The target is a tetratricopeptide repeat protein from an Acidobacteriota bacterium, and the chain shown may be one domain of it. The binding site spans several helices and their adjoining loops, and is faced by a 70-residue minibinder.

Target sequence: MSSRIETLRSFLEASPDDCFVRYGLAQEHVKAGADEAAIEEFQRILAIDPTYQAAYYHAGRAHQRLGQNSAAGDVFERGIEMSVTNGDPHARSELEAALAELPSSN

Starting binder: QEELEEARQRLLRLLRRYRRGGGDPRIFRAILREVRRLFPGDPERKEEIIEIFEDVAEDERPWWPPPEEQ

The predicted pose of the binder on its target:
């Protein structure tokens, strides 16, 4: 059992809306191969702070690893919209590249 | 009355400011000071938390201003 996950969960019990700590928890889930758990945490992050650019990217990658290409495309597209709003060309470039890797269903 | 709870609340406020401020290194140093206060007699847990926070900061760095401008 990862003590890193236990440590992060302990912090979140006291302050469940901390996006930095929750992002750390989500990334530990990614490292453990628990992509469904990671996505749940990324979704909570984005509900709290929709400007969290890294969460769009990593949530989309987790969806992609699960074979959920439609969900990955949706979250990448939302991240692209946010990167334009924030004036963040690096985030836009990364998310557009990730979106372009997905199969087209049209 | 828990000193630990007050330290956690300060840490959480600093983390919010750090994220919104684009990764200001002065705020990150304050975060690490609060982490050290949370576990004064548990050096293994302190190192683990510091490592986690450094990993998260490094993972987010491409989304921040370039460090060489500082």

All structures and binding outcomes here are computed, and none comes from an experiment. Each design applies swaps to the incumbent, the best binder so far. Swaps are always in the binder, and target residues are identified as such.

## Design 1

The swaps are E48→L, F53→L, D59→S and P62→H. E48 hydrogen-bonds to target S3, T7 and the R4 backbone, and F53 rests on target F20 and V21. D59 hydrogen-bonds to target Y23, Q27 and H58, while P62 grazes target H90.

Per the model, binding moves downward, and the starting binder remains the incumbent. No reliable pose emerges. Losing the aromatic ring at 53 may weaken the hydrophobic interface, but no swap is isolated.

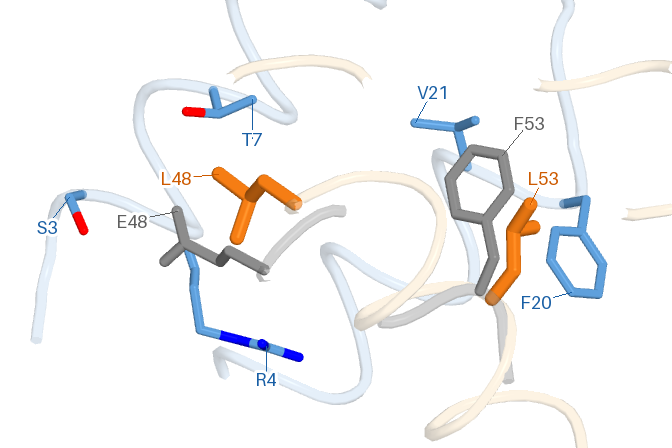
E48→L and F53→L by target S3, R4, T7, F20 and V21, with old side chains gray, new ones orange and target residues blue. The close-ups each come from a single predicted structure, whose polar contacts are dashed; a bond that most other predictions lack is treated as absent in the text.

## Design 2

This design combines L12→M, L15→M and E51→Q. L12 lies against target S15 and D18, L15 against target F20, and E51 forms a salt bridge with target R4.

The prediction suggests essentially unchanged binding, so the incumbent stays. M12 shifts to target D17, M15 still meets F20, and Q51 only brushes R4. Binder D59 loses its hydrogen bonds to target Y23 and Q27. Methionine seems an adequate hydrophobic substitute, and the E51 salt bridge appears dispensable here.

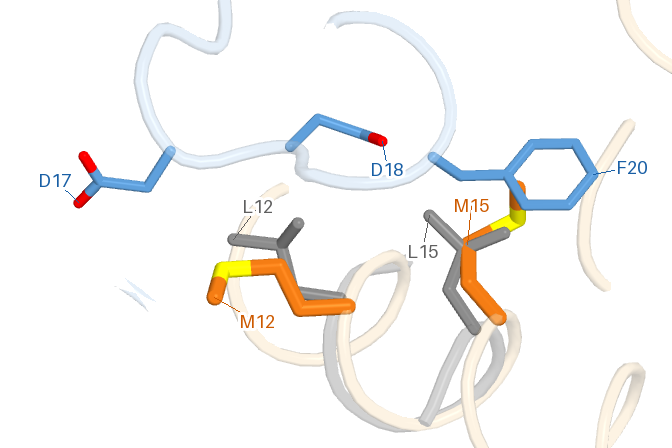
L12→M and L15→M near target D17, D18 and F20.

## Design 3

The swaps are L12→V, L38→V, E48→P and I49→V. L12 contacts target S15 and D18, L38 and I49 both meet target F11, and E48 hydrogen-bonds to target S3, R4 and T7.

The variant loses predicted affinity and is dropped. Its placement on the target is uncertain. Proline may distort helix 3, and the shorter valines may cover the target surface less well.

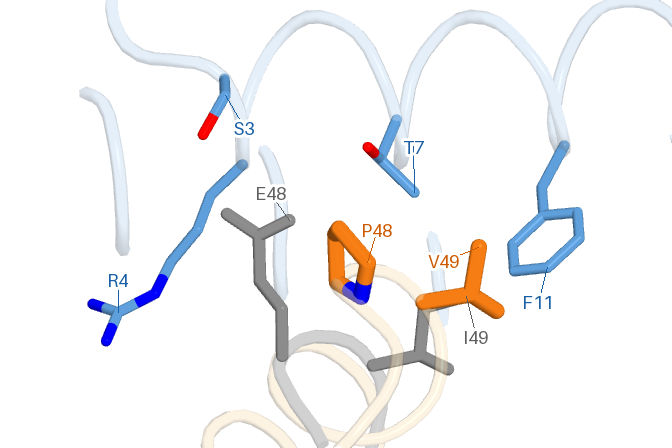
E48→P and I49→V near target S3, R4, T7 and F11.

## Design 4

The only swap is A57→F, in helix 3, where the alanine makes marginal contact with target F20.

The direction of predicted binding is upward, and this design becomes the incumbent. F57 is just as marginal a contact, and binder E48 loses its hydrogen bond to the target R4 backbone. The contacts do not explain the gain, although the ring might improve packing within the binder.

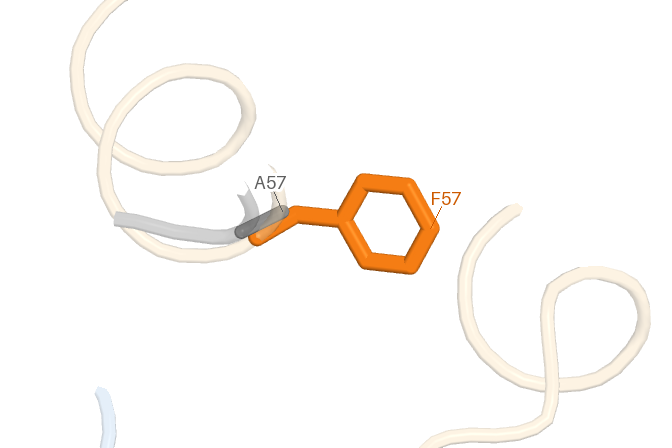
A57→F, with no target residue close enough to be drawn.

## Design 5

This design carries F28→Y, R45→A and E60→L. F28 sits against target F20, and R45 skims target T7. E60 contacts target Y23 and hydrogen-bonds to target Y52.

Predicted affinity is compromised, and design 4 stands. Neither Y28 nor A45 holds a stable contact. L60 lies against target F20, Y23 and Y52 but cannot make the hydrogen bond. Packing is also lost between binder E48 and target S3 and R4, and between binder V56 and target Y23. These losses plausibly outweigh what the leucine adds.

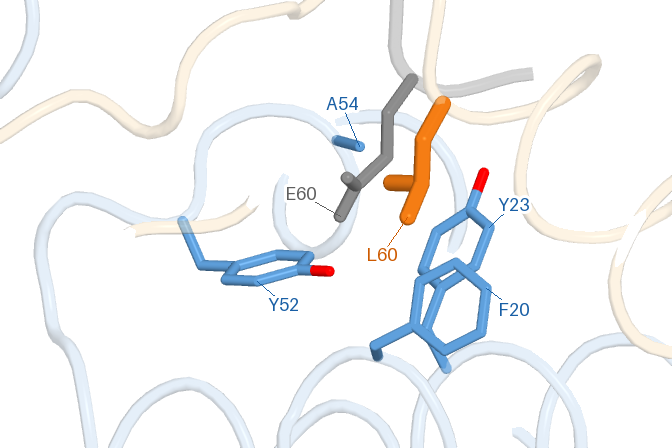
E60→L among target F20, Y23, Y52 and A54.

## Design 6

The swaps are R45→L, E48→L, W63→F and W64→R. R45 skims target T7, and E48 hydrogen-bonds to target S3 and T7. In the loop after helix 3, W63 lies against target Q53, A54, Y57, A91 and E94, while W64 grazes target D88.

Carrying these swaps, the binder is predicted to bind better, and it becomes the incumbent. L48 rests on target S3 and R4, F63 keeps the tryptophan's partners, L45 stays peripheral and R64 has no lasting contact. Binder R8 gains target S10, and binder L12 gains target F11 and A14, while binder L38 and I49 lose target F11 and T7, respectively.

Closer seating of helix 1 may contribute, though no single swap can be credited. The E48 hydrogen bonds appear unnecessary, which makes E48→L a less likely cause in design 1.

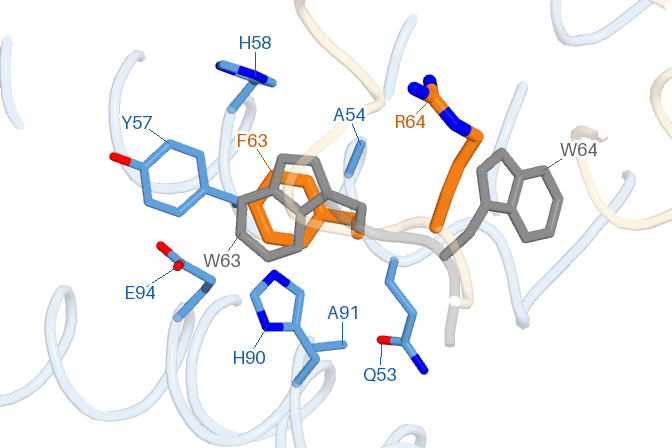
W63→F and W64→R near target Q53, A54, Y57, H90, A91 and E94.

## Design 7

This design combines L15→V, L48→K, P62→H and F63→W. L15 contacts target F20, L48 meets target S3 and R4, and P62 grazes target H90. F63 occupies the patch around target Y57 and A91.

Modelled binding falls sharply, with no dependable pose, and design 6 stays. Lysine at 48 may be repelled by target R4. Histidine at 62, shared with design 1, is another suspect. Tryptophan at 63 is a weaker one, since earlier incumbents accommodate it.

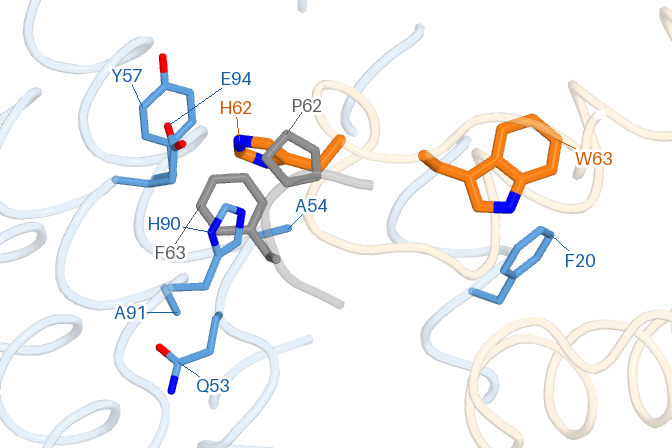
F63→W and P62→H near target Q53, Y57, H90, A91 and E94.

## Design 8

The swaps are L12→I, L15→F, D55→E and V56→A. L12 covers target F11, A14, S15 and D18, L15 meets target F20, and V56 meets target F20 and Y23. D55 forms salt bridges with target R4 and K31, close to the like-charged target E28.

The calculation suggests much poorer binding, and the swaps are discarded. No pose is well defined. Alanine may leave a gap against the aromatic rings, and the longer glutamate may fit the charged cluster poorly.

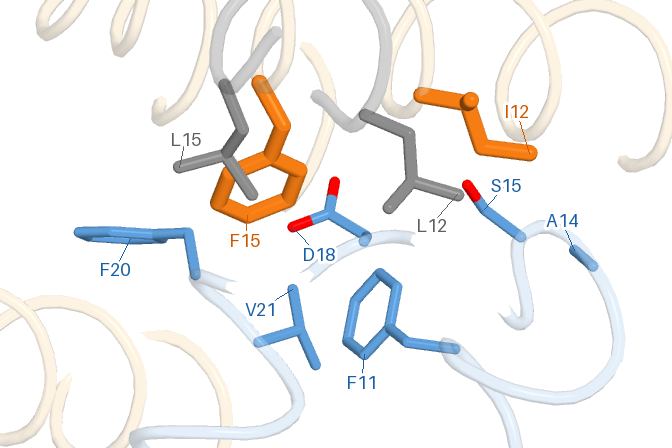
L12→I and L15→F near target F11, A14, S15, D18 and F20.

## Design 9

This design carries F28→K, F53→N, P62→T and F63→H. F28 contacts target F20, and F53 contacts target F11 and F20. P62 grazes target H90, and F63 lies on the target Y57 patch.

The variant loses much of its predicted affinity and is set aside. The model cannot place it with confidence. Replacing interface phenylalanines with polar side chains probably removes hydrophobic burial and may also destabilize the binder.

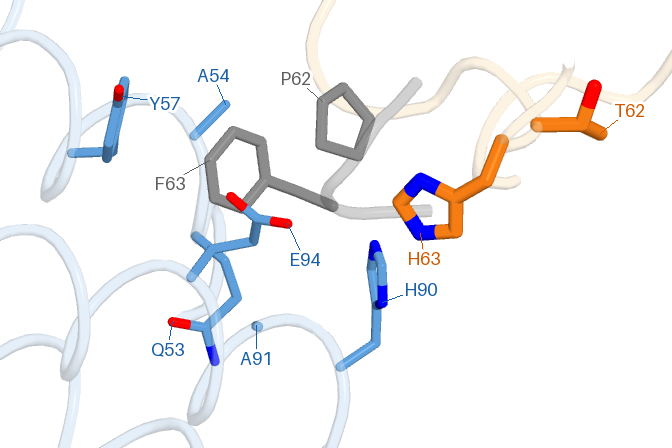
F63→H and P62→T near target Q53, A54, Y57, H90, A91 and E94.

## Design 10

The swaps are Y18→I, R19→E, D55→E and E60→I. Y18 and R19 contact target F20, R19 also meets target Y52, and E60 hydrogen-bonds to that tyrosine. D55 bridges target R4 and K31.

Predicted binding heads steeply downward, leaving design 6 in place. No trustworthy pose results. As in design 5, position 60 can no longer hydrogen-bond through its side chain, and as in design 8, position 55 is lengthened. Either could contribute, as could the charge reversal at 19.

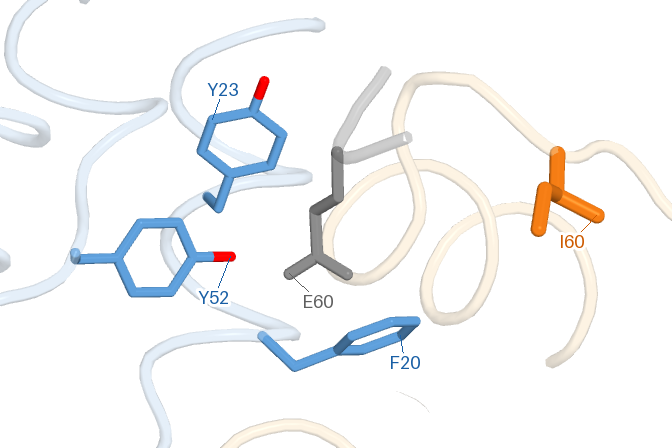
E60→I near target F20, Y23 and Y52.

## Design 11

This design combines L48→D, I49→A, E51→Q and D55→S. L48 rests on target S3 and R4, and I49 on target F11. Both E51 and D55 pair with target R4, and D55 also with target K31.

Computed affinity is severely compromised, and the incumbent holds. The binding mode is unresolved. Because design 2 tolerates E51→Q, the likelier causes are the lost charge at 55 and reduced hydrophobic packing at 48 and 49.

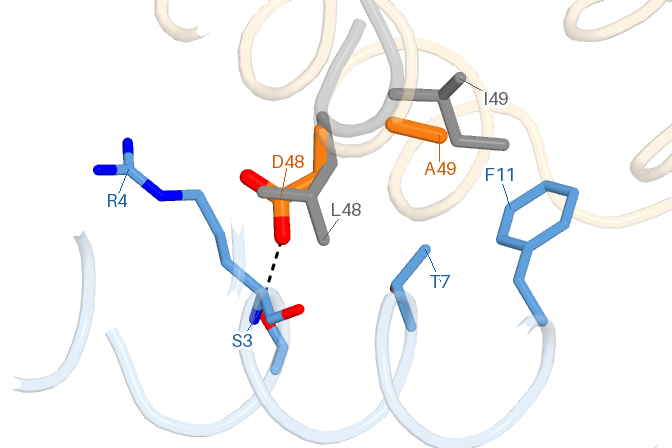
L48→D and I49→A near target S3, R4, T7 and F11.

## Design 12

The single swap D55→G replaces the helix 3 aspartate that bridges target R4 and K31.

With glycine here, the binder is predicted to bind far worse, lacks a reliable pose and is not kept. This swap isolates position 55. Glycine removes the salt bridges and favors helices poorly, so charge and backbone stability may both matter. The large drops in designs containing glutamate or serine here are consistent with a specific preference for aspartate.

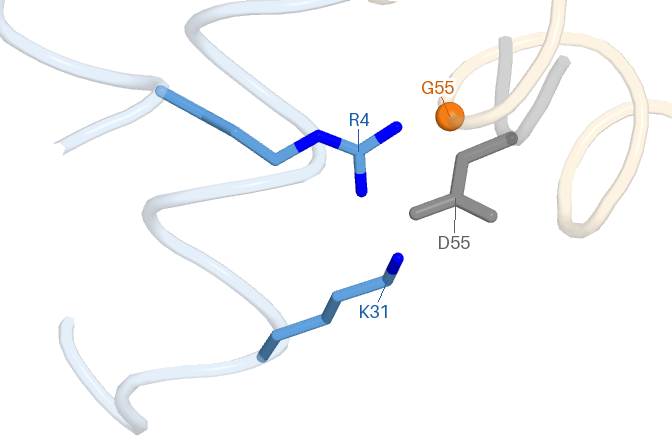
D55→G beside target R4 and K31.

## Design 13

The single swap is D59→P, late in helix 3. D59 lies against target Y23 and hydrogen-bonds to target Q27.

Per the model, binding drops steeply, and design 6 remains the incumbent. No convincing complex forms. Proline offers no side-chain hydrogen bond and lacks the backbone NH that a helix uses, so it probably disrupts both the contact and the local structure.

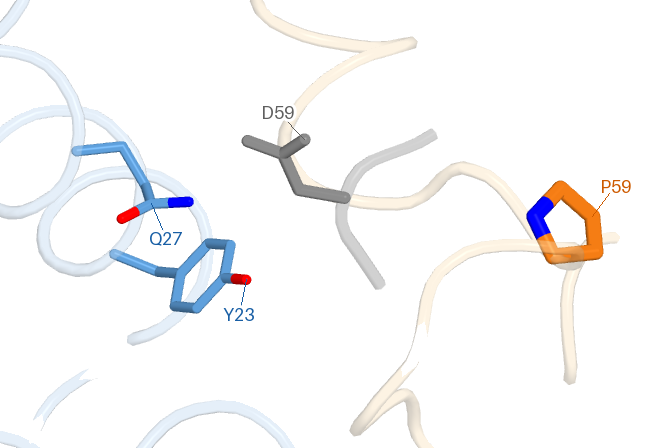
D59→P beside target Y23 and Q27.

## Design 14

The swaps are L11→I, P40→A and D59→S. L11 contacts target F11, and the loop residue P40 has no stable partner. D59 meets target Y23 and hydrogen-bonds to target Q27.

The prediction indicates better binding, making this the new incumbent. I11 keeps the F11 contact, and A40 stays off the interface. S59 hydrogen-bonds to both target Y23 and Q27. A small, neutral hydroxyl may suit this polar spot, but the gain belongs to the swaps as a group. D59→S now looks an unlikely cause of the loss in design 1.

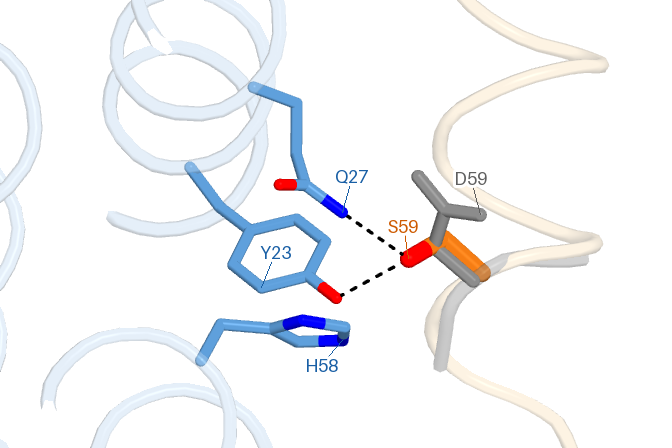
D59→S near target Y23, Q27 and H58.

## Design 15

This design carries L15→V, L38→G and P62→K. L15 contacts target F20, L38 has no lasting partner, and the P62 backbone hydrogen-bonds to target H90.

The variant roughly keeps its predicted affinity, and design 14 stays. V15 still meets F20, G38 makes no stable contact, and K62 only brushes H90. Binder F39 gains target F11, binder R8 loses target S10, and binder D55 is no longer close to target E28. These shifts may offset one another. The tolerance of valine suggests that L15→V does not by itself account for design 7.

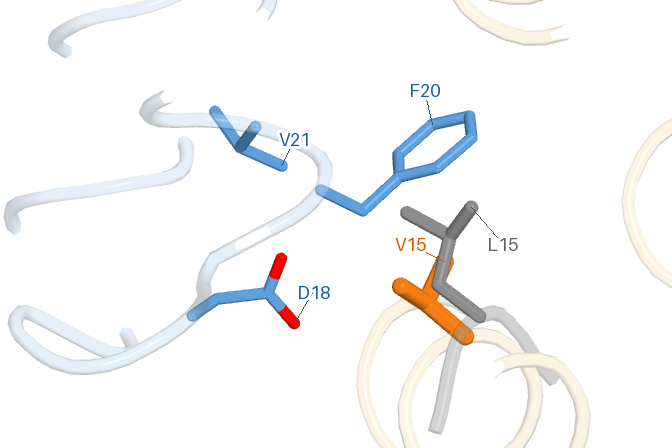
L15→V near target D18, F20 and V21.

## Design 16

The swaps are L15→Q, R19→I and I49→M. L15 contacts target F20, and I49 contacts target F11. R19 forms a salt bridge with target D49 and lies against target Y52.

Predicted binding declines greatly, and the swaps are not carried forward. The binder adopts a different pose. Q15 hydrogen-bonds to target Y52, and M49 moves to target F20, V21 and G24. I19 reaches target A54, Y57 and A91, with a backbone hydrogen bond to target H58. A polar residue facing F20 and the missing salt bridge may together undermine the original arrangement.

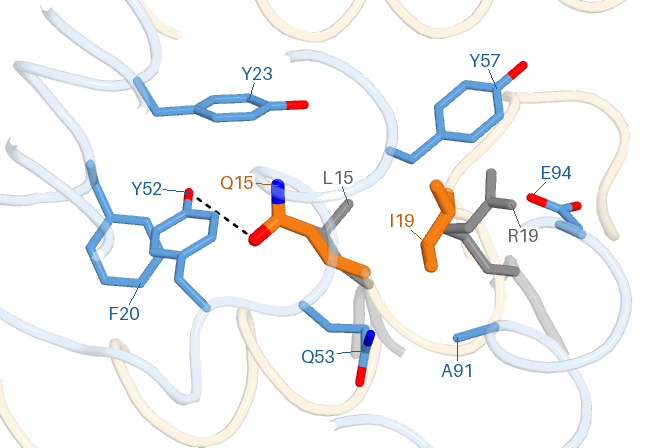
R19→I and L15→Q with target F20, Y23, Y52, Y57 and A91.

## Design 17

This design combines I11→L, R19→Q and E51→S. I11 contacts target F11, R19 pairs with target D49 and rests on target Y52, and E51 pairs with target R4.

Predicted affinity is reduced, so the incumbent stays. L11 retains F11, Q19 only skims target F20 and Y52, and S51 hydrogen-bonds to R4 in place of the salt bridge. Binder P66 gains contact with target H90. Given the tolerance at 51 in design 2, losing R19 is a plausible cause, although reversing the swap at 11 may also contribute.

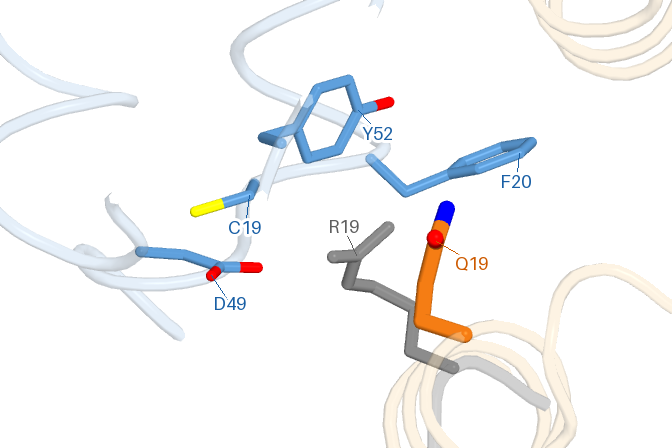
R19→Q near target C19, F20, D49 and Y52.

## What the predictions favor

Design 14 is the best overall, with a confidently modelled interface and far better predicted binding than the start. It carries L11→I, P40→A, R45→L, E48→L, A57→F, D59→S, W63→F and W64→R.

Final binder: QEELEEARQRILRLLRRYRRGGGDPRIFRAILREVRRLFAGDPELKELIIEIFEDVFESERPFRPPPEEQ

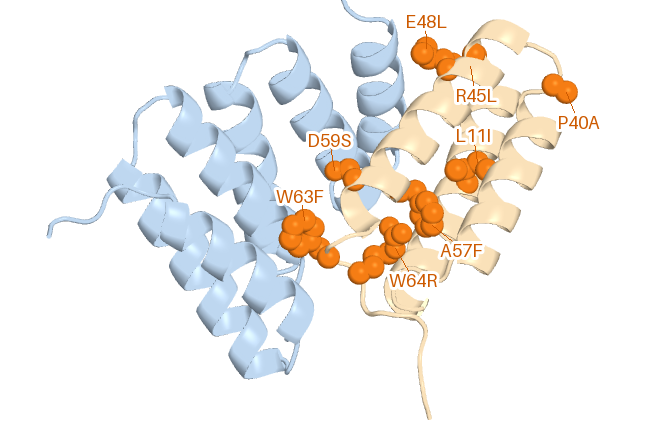
The final complex, with the target pale blue, the binder pale orange and side chains that differ from the start as orange spheres.

The predictions favor hydrophobic cover over target F11 and F20. Binder I11, L12, I49 and F53 supply it at F11, and binder L15, Y18, F28, F53 and V56 at F20. Binder L48 and I52 pack around target R4, and an aromatic residue at binder 63 suits the patch around target Y57 and A91. Phenylalanine at binder 57 is favored for reasons the contacts leave open.

Among polar positions, the clearest preference is for binder D55, bridging target R4 and K31. The models also favor binder S59 at target Y23 and Q27, binder E60 at target Y52, and binder R19 at target D49, although that evidence comes from combined swaps. Binder positions 38 and 51 appear more forgiving, and 15 accepts other aliphatic side chains.

The swaps most clearly to avoid are glycine at binder 55 and proline at 59. With less certainty, the predictions also disfavor polar side chains against target F20, a positive charge next to target R4, and smaller residues at binder 49, 53 and 56.